# Refining a nanobody against a phage protein

The target, a phage protein: MTEKLGVLLVDVPEPKRFYYMYVMDIEIGGKTVYTTDESDDREDVIDDAYKCIQEEAKKYPQFRWVALEELE

The starting nanobody, numbered sequentially along the chain, as is the target: QVQLQESGGGLVQAGGSLRLSCAASGRGDYIDLMGWFRQAPGKEREFVATVDQYIPYEVYADFVKGRFTLSRDNAKNMVYLQMNSLKPEDTAVYYCGAFVAKSKKRPSYNNIYWGQGTQVTVSS

Predicted starting complex, target first:
């Protein structure tokens, strides 16, 4: 089994404003900052979310890791 | 649209403390990231500290070295920067910045709402 890239999703209480809430990394002042963003569009998540393998995601148990090919 | 209002700046002696506040209004309940930046004369604006609405970890610039503490009150759309052990090199205009969730745009310098700034002056 090869390593698969996935994204980190945030499960927020209902009602949700957007279908996806996901973790992204951004650069501010030369420093990497992790933040969240929202979208109804799967393509926005694929394009903009922080990508990592499942093993790395174990560092962040508060987030739900989902493989890119399984993103619904 | 989001409006940001800073307060709490002033003149303080080296070693002293100040508490900055930033209030967000307008569509403030949609702000994912809030934080503080600073700009000294003749220098570029530099990152100080940020905190996300859902990620409970504050991120600080290395020069902070435990002297500043960021806190955020999501119910009031407020963010606070407690600055202790101030040094003359902390003298700058401190800006509140906010990133608002958008379905089509990545966060960038041009996508951050800025306040007008509050002056912090630390005398030796």
């Amino acid at each position: 089994m090869t390593e698969k890239l996935g994204v980190l999703l945030v499960d927020v209480p209902e009602p949700k404003r957007f279908y996806y809430m996901y973790v992204m990394d951004i650069e501010i002042g030369g420093k990497t900052v992790y933040t969240t963003d929202e979208s109804d569009d799967r393509e926005d998540v694929i394009d903009d979310a922080y990508k990592c393998i499942q093993e790395e995601a174990k560092k962040y148990p508060q987030f739900r890791w989902v493989a890119l090919e399984e993103l619904e | 649209q989001v409006q940001l209002q800073e307060s709490g700046g002033g003149l303080v002696q080296a070693g002293g403390s100040l508490r900055l506040s930033c209030a967000a209004s307008g569509r403030g309940d949609y702000i994912d990231l809030m934080g503080w930046f600073r700009q000294a004369p003749g220098k570029e604006r530099e990152f100080v500290a940020t905190v996300d609405q859902y990620i409970p970890y504050e991120v600080y610039a290395d020069f902070v070295k435990g002297r500043f503490t960021l806190s955020r009150d999501n119910a009031k759309n407020m963010v606070y920067l407690q600055m202790n052990s101030l040094k003359p090199e902390d003298t700058a205009v401190y800006y509140c910045g906010a990133f608002v969730a958008k379905s089509k745009k990545r966060p960038s310098y041009n996508n951050i709402y800025w306040g007008q700034g509050t002056q912090v002056t630390v005398s030796s």

All structures and binding effects described here are predictions; none has been measured.

## CDR1, CDR2 and CDR3 around target residues 34 to 38

The first step changes the binder's D to E at position 32 and Y to F at position 57, and is classed as affinity-neutral by prediction. In CDR1, D32 lies against the target's T36, close to the like charges of D37 and E38. The longer glutamate adds a hydrogen bond to T36 but still sits near E38. Position 57, in CDR2, only grazes the target with either ring.

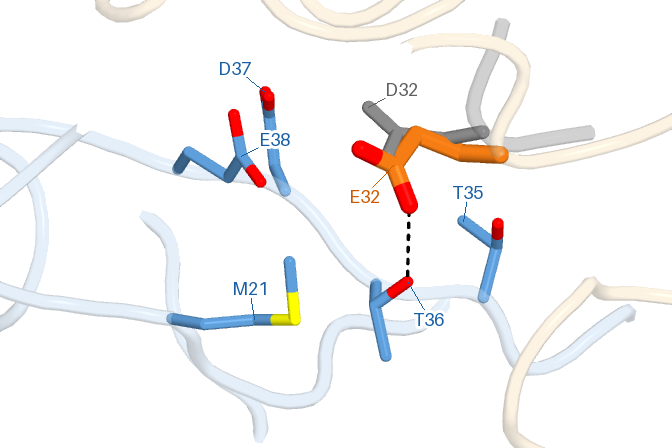
The binder's D to E at position 32 near target T36, D37 and E38, with the old side chain gray, the new one orange and target residues blue. In every panel, a dashed line is a polar contact in that particular model; some don't hold up in repeat predictions, and the text doesn't count them.

Next come D to Q at position 32 and I to T at position 55. The modelled hold on the target is neither tighter nor looser. Q32 hydrogen-bonds to the target's T36 and carries no charge to repel. In CDR2, I55 rests against target Y34, T35, T36 and F63; threonine gives up T36 but bonds to the Y34 backbone. Gains and losses may cancel, and the starting design remains the current lead.

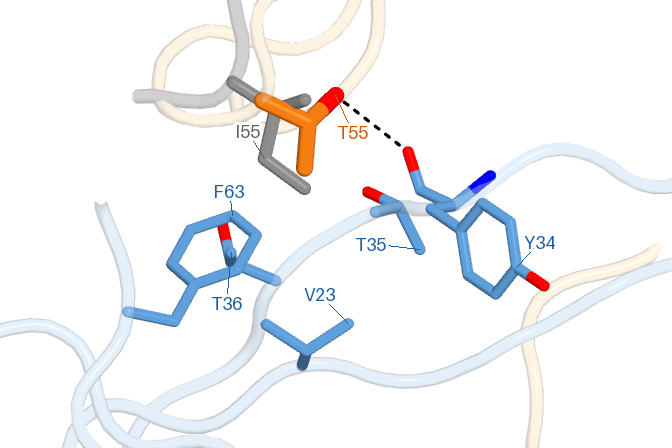
I to T at binder position 55, with target Y34, T35, T36 and F63.

With Y to L at position 54 and R to K at position 106, predicted affinity stays about level with the current lead. Leucine keeps the tyrosine's contact with target T36 but loses V12 and M21, while the CDR3 lysine hardly reaches target D48, which the arginine lay against. New contacts elsewhere, from binder V59 to target K31 and binder K104 to target D44, may compensate.

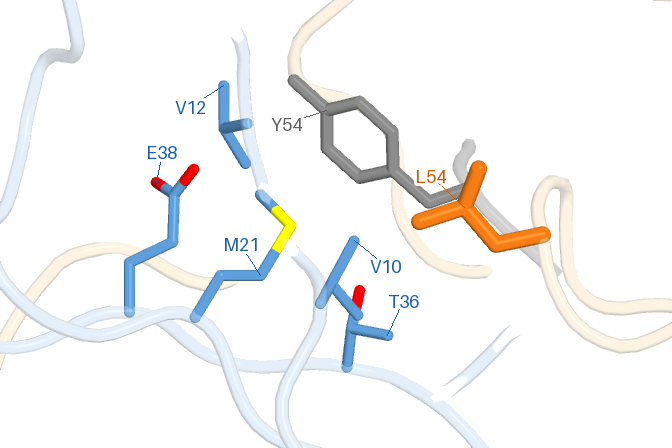
Y to L at binder position 54, with target V12, M21 and T36.

Changing D to S at position 32 and A to S at position 101 is predicted to enhance affinity greatly. S32 removes an acid from beside the target's D37 and E38 and hydrogen-bonds to T35. In CDR3, S101 bonds to target D37, which alanine only brushed. Binder Y30 also gains contacts with target M21, T36 and D37, including a hydrogen bond to T36.

Small, neutral hydroxyl groups plausibly suit this acidic patch. Since the Q32 variant shed the same charge without a gain, size may matter too, though neither serine is tested alone. Both carry forward in the new current lead.

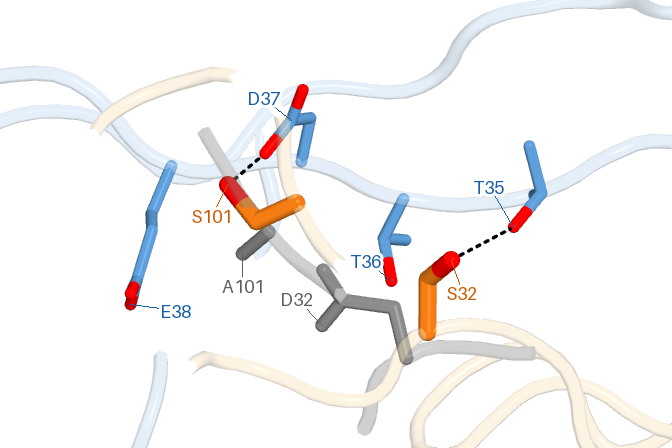
D to S at binder position 32 and A to S at 101, with target T35, T36, D37 and E38.

The next changes are D to Y at position 52 and K to D at position 102. The computed hold becomes far looser, and the variant cannot be placed reliably on the target. In the current lead, D52 of CDR2 hydrogen-bonds to target T35 and T36, including the T36 backbone, and a bulky ring is unlikely to reproduce that arrangement. K102 has no steady contact, although reversing its charge near an acidic surface could also contribute.

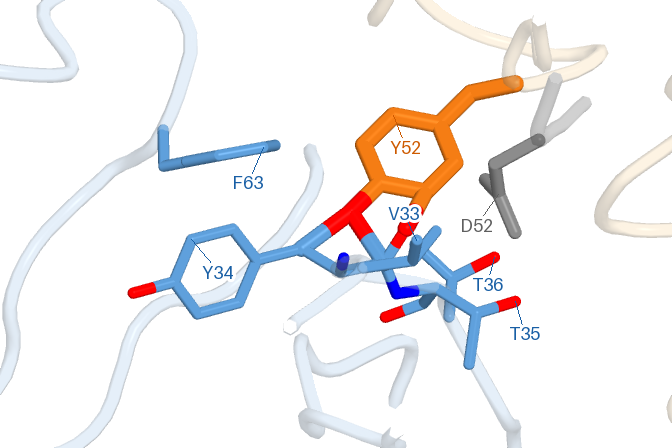
D to Y at binder position 52, with target Y34, T35 and T36.

For L to Y at position 33 with S to D at position 103, predicted affinity sinks below the current lead. L33, in CDR1, nestles against target I26, V33 and T35. Tyrosine trades V33 for I28, and binder F99 loses touch with I26 and I28, suggesting that the larger ring disturbs this hydrophobic cluster. D103 loses the serine's faint contacts with target D37 and E38.

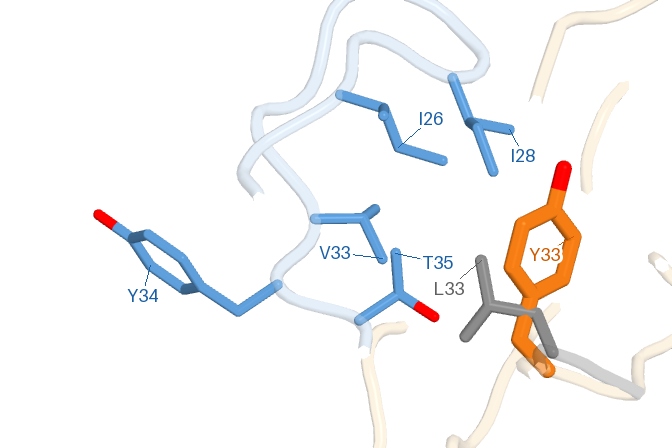
L to Y at binder position 33, with target I26, I28, V33 and T35.

## CDR2 and the target's T35, T36, Q62 and F63

D to K at position 52 with Y to H at position 57 is classed as strongly affinity-reducing in the prediction. No dependable binding mode emerges. Lysine replaces a short hydrogen-bond acceptor with a long, positive donor, probably a poor match for the target's T35 and T36. The other change removes the tyrosine that bonds to target Q62 in the current lead, so the loss may be shared.

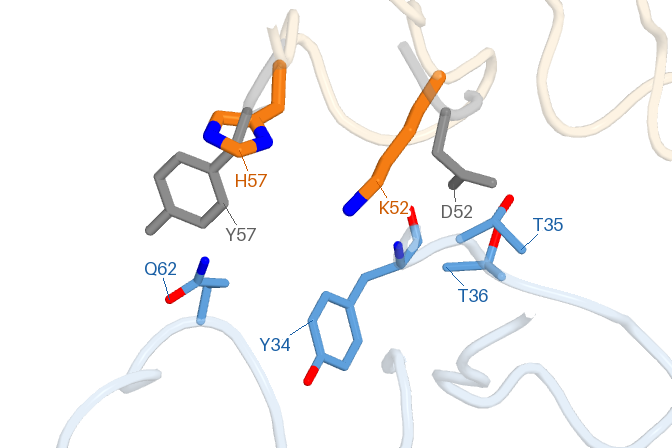
D to K at binder position 52 and Y to H at 57, with target T35, T36 and Q62.

Y to S at position 54 and I to E at position 55 leave the modelled hold far looser. Again the complex has no well-defined structure. In the current lead, Y54 covers target V10, V12 and M21, and I55 sits against Y34, T35, T36 and F63. The milder leucine and threonine were tolerated in the starting design, but this pair probably strips away too much nonpolar surface while putting a charge beside aromatic rings.

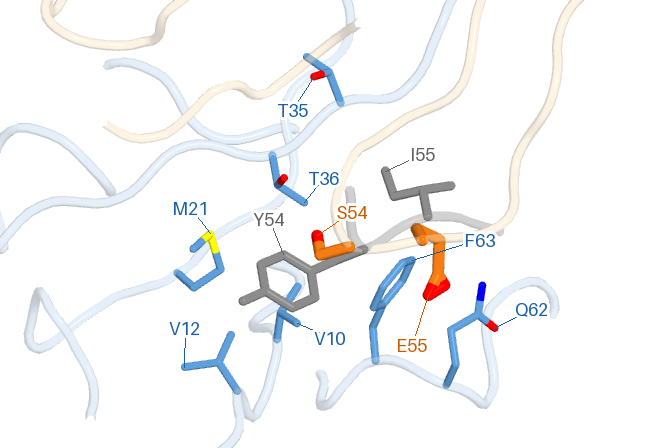
Y to S at binder position 54 and I to E at 55, laid onto the earlier design's pose, with target V10, V12, M21 and F63.

## CDR1 and the neighbouring loops

With L to M at position 33 and Y to F at position 109, affinity is expected to fall below the current lead. Methionine touches target I26 and I28 but lets go of V33 and T35, so a flexible chain may fill this site less well than branched leucine. In CDR3, F109 loses the tyrosine's contact with target I26.

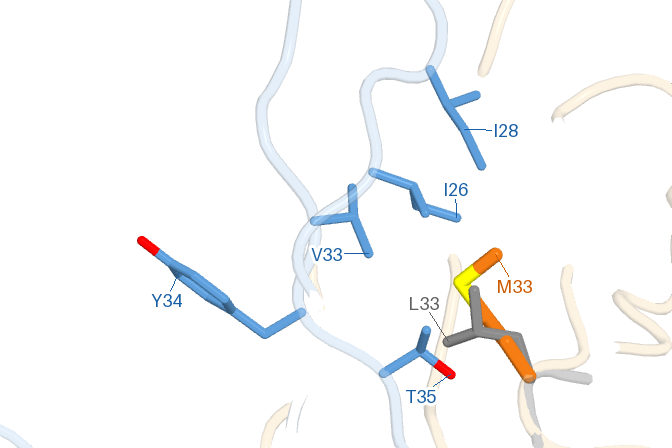
L to M at binder position 33, with target I26, I28, V33 and T35.

The following step pairs Y to F at position 30 with L to I at position 33, and the prediction classes it as strongly affinity-reducing. Without a hydroxyl, F30 cannot hydrogen-bond to target T36, and it also loses D37. I33 keeps target I26 and T35 but misses V33. Both changes look conservative, yet the result suggests that a hydroxyl or the position of a branch can matter a great deal.

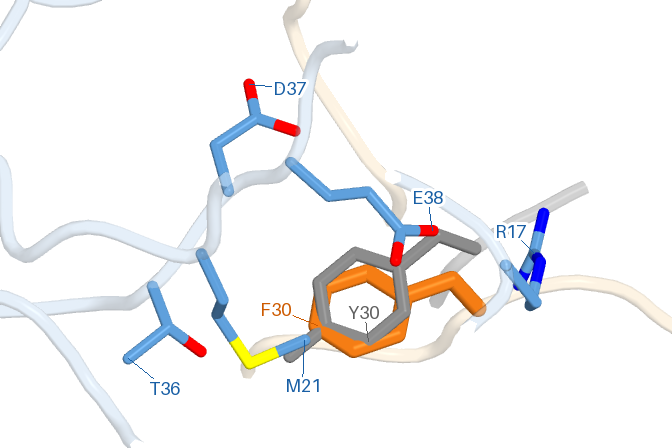
Y to F at binder position 30, with target M21, T36, D37 and E38.

D to Q at position 29 with S to E at position 101 leaves the computed hold about as tight as before. D29 only skims target R17, and glutamine makes no steady contact. E101 makes none either, giving up the bond to target D37, while binder S32 switches its bond from target T35 to the T36 backbone. The S101 bond thus appears dispensable here, and the current lead is kept.

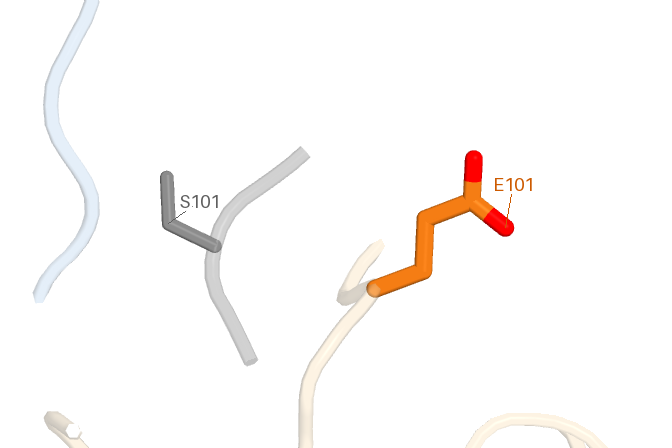
S to E at binder position 101, with the old binder laid onto the new pose and no target residue close enough to draw.

With D to S at position 29 and Y to S at position 30, modelled affinity drops below the current lead. S30 finds a hydrogen bond to target R17 but abandons the tyrosine's contacts with M21, T36, D37 and E38. Position 29 makes little contact in any form, so the missing tyrosine is the likelier cause. A hydroxyl seems insufficient without the ring that positions it.

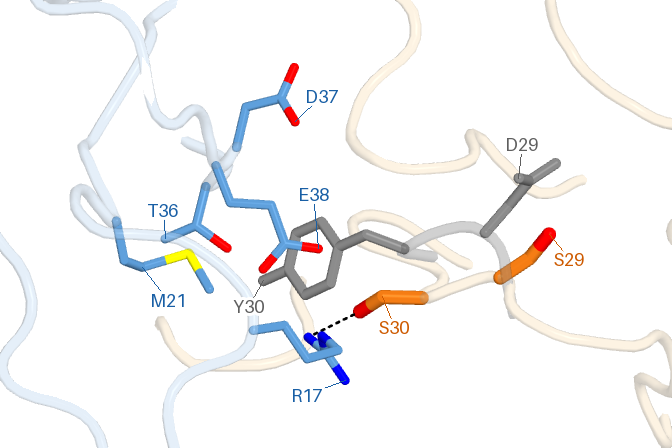
Y to S at binder position 30 and D to S at 29, with target R17, M21, T36, D37 and E38.

## The nonpolar contacts and their polar rim

I to L at position 55 with K to S at position 104 is predicted to be affinity-reducing. Leucine touches the same target residues as isoleucine, and position 104 has no steady partner before or after, so the local contacts do not explain the result. Elsewhere, binder T50 loses target V33 and binder F99 loses I26 and I28, which may reflect a shift in the fit.

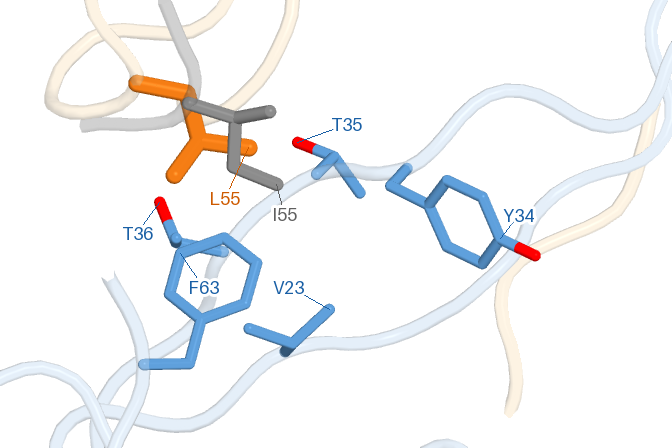
I to L at binder position 55, with target Y34, T35, T36 and F63.

Y to F at position 30 now comes with Y to W at position 109, and the modelled hold is looser. F30 retains only target E38, and W109 fails to keep the contact with target I26. A new salt bridge from binder K104 to target D44 does not make up the difference. Every variant lacking Y30 has fared worse, though always alongside another change.

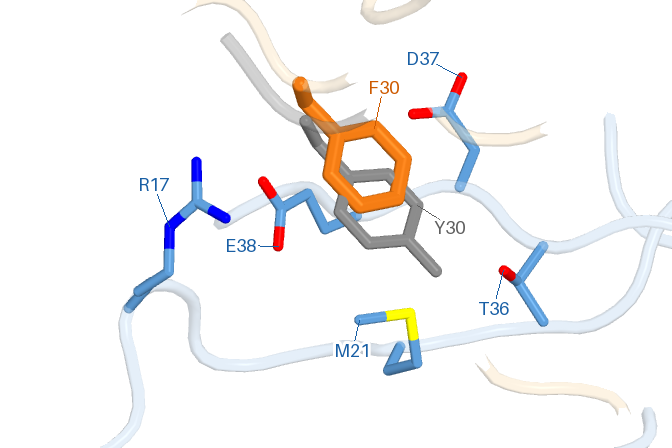
Y to F at binder position 30, with target M21, T36, D37 and E38.

With L to V at position 33 and I to T at position 55, predicted affinity falls far below the current lead. The variant finds no convincing position on the target. Valine may be too short to span target I26, V33 and T35. T55 was tolerated in the starting design, which casts suspicion on the valine, but trimming both hydrophobic side chains at once could be the real cost.

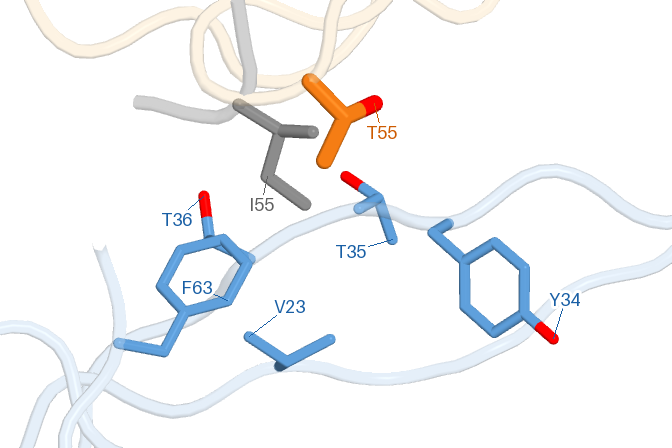
I to T at binder position 55, with target Y34, T35, T36 and F63.

L to Y at position 33 with S to N at position 103 is classed as affinity-reducing by prediction. Y33 touches target I26 and I28 but not V33 or T35, and binder F99 again loses its contacts. N103 has no steady partner. The decline appears whether position 103 is acidic or neutral, which points toward the tyrosine.

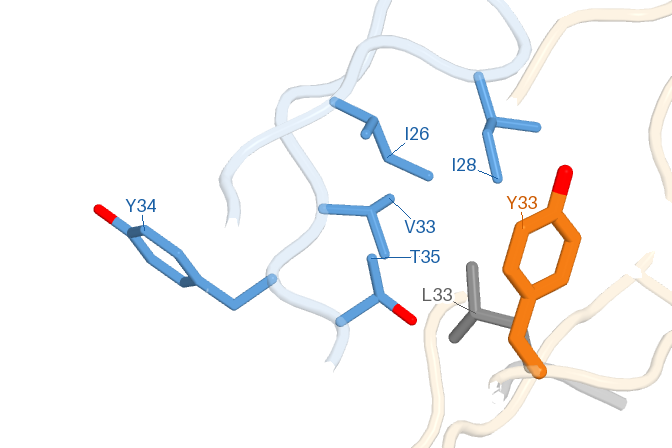
L to Y at binder position 33, with target I26, I28, V33 and T35.

L to F at position 33 with S to D at position 101 loosens the computed hold. Phenylalanine reaches target I28 and T35 at the expense of I26 and V33. D101 replaces a hydrogen bond with a negative charge close to the target's D37 and D48. The tolerated E101 made no steady contact, so an acid here may be costly only when it meets those residues.

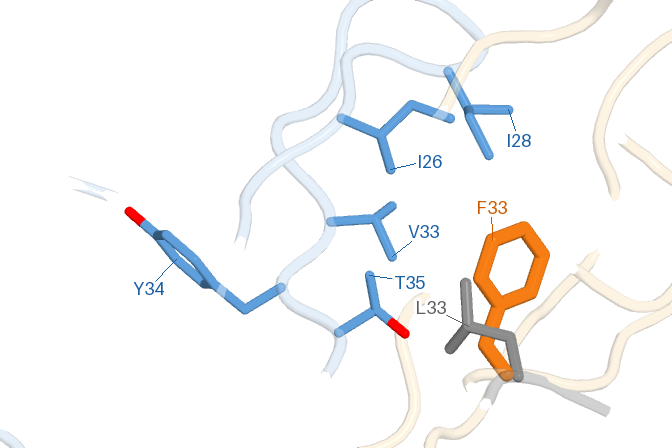
L to F at binder position 33, with target I26, I28, V33 and T35.

## The loops facing the target's R17, T36 and D48

With D to Q at position 29 and D to Y at position 52, affinity is expected to sink far below the current lead. The complex cannot be modelled with confidence. Because Q29 was tolerated earlier, the likely cause is the loss of D52 and its hydrogen bonds to target T35 and T36.

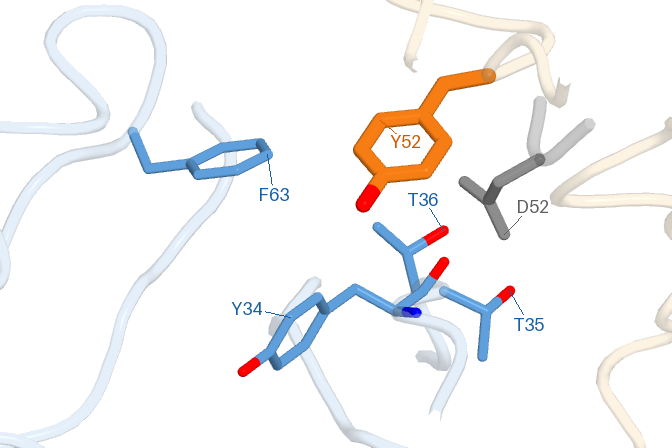
D to Y at binder position 52, with target Y34, T35 and T36.

F to L at position 99 with N to R at position 110, both in CDR3, is predicted to enhance affinity. F99 lies against target I26 and I28, whereas leucine only brushes I26 and T35. N110 has no steady partner, but arginine lies along target M24 and forms salt bridges with D37 and D48. A long, positive side chain suits these acids and is the more plausible source of the gain, although the changes are not separated. Both are kept in the new current lead.

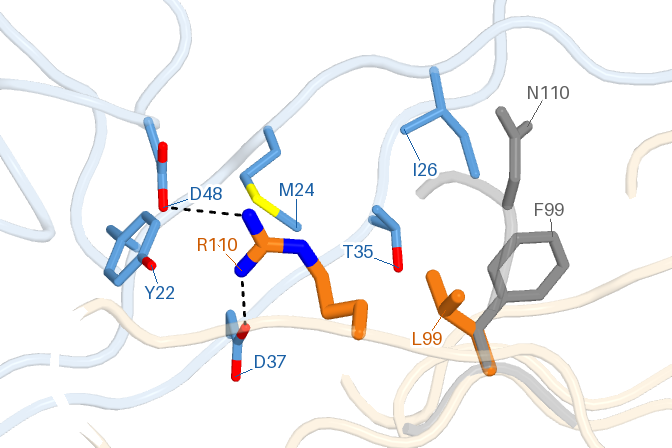
N to R at binder position 110 and F to L at 99, with the old binder laid onto the new pose and target M24, I26, D37 and D48.

## The resulting interface

The best design overall carries S32, L99, S101 and R110: QVQLQESGGGLVQAGGSLRLSCAASGRGDYISLMGWFRQAPGKEREFVATVDQYIPYEVYADFVKGRFTLSRDNAKNMVYLQMNSLKPEDTAVYYCGALVSKSKKRPSYRNIYWGQGTQVTVSS

Its predicted binding is far better than that of the starting design, with moderate confidence in the modelled interface.

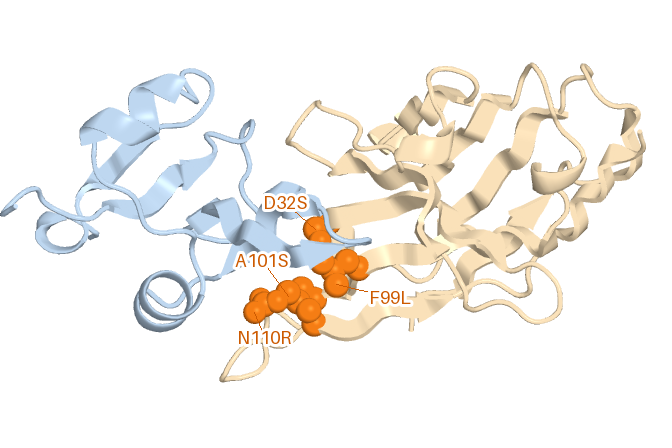
The whole final complex, with the target pale blue, the binder pale orange and side chains that differ from the start as orange spheres.

## What this target wants from a binder

The predictions center on the target strand running from V33 to E38. They favor a binder with aspartate at position 52, tyrosine at 30 and a small, neutral serine at 32, all hydrogen-bonding to target T35 or T36. Around these, they favor leucine at 33 against target I26 and V33, isoleucine at 55 against Y34 and F63, and a sizeable nonpolar side chain such as tyrosine at 54 over V12 and M21.

Toward the target's acidic residues, they favor hydroxyls and positive charge in CDR3: serines at 101 and 103 near D37, and arginine at 110 reaching D37 and D48. Binder position 29 looks tolerant, and 99 accepts leucine.

The predictions argue against bulky or positive residues at 52, losing the ring or hydroxyl at 30, reshaping L33, making 54 and 55 polar together, and placing acids close to target D37, E38 or D48. Since every step combines changes, these preferences remain inferences, firmest where a pattern recurs with different partners.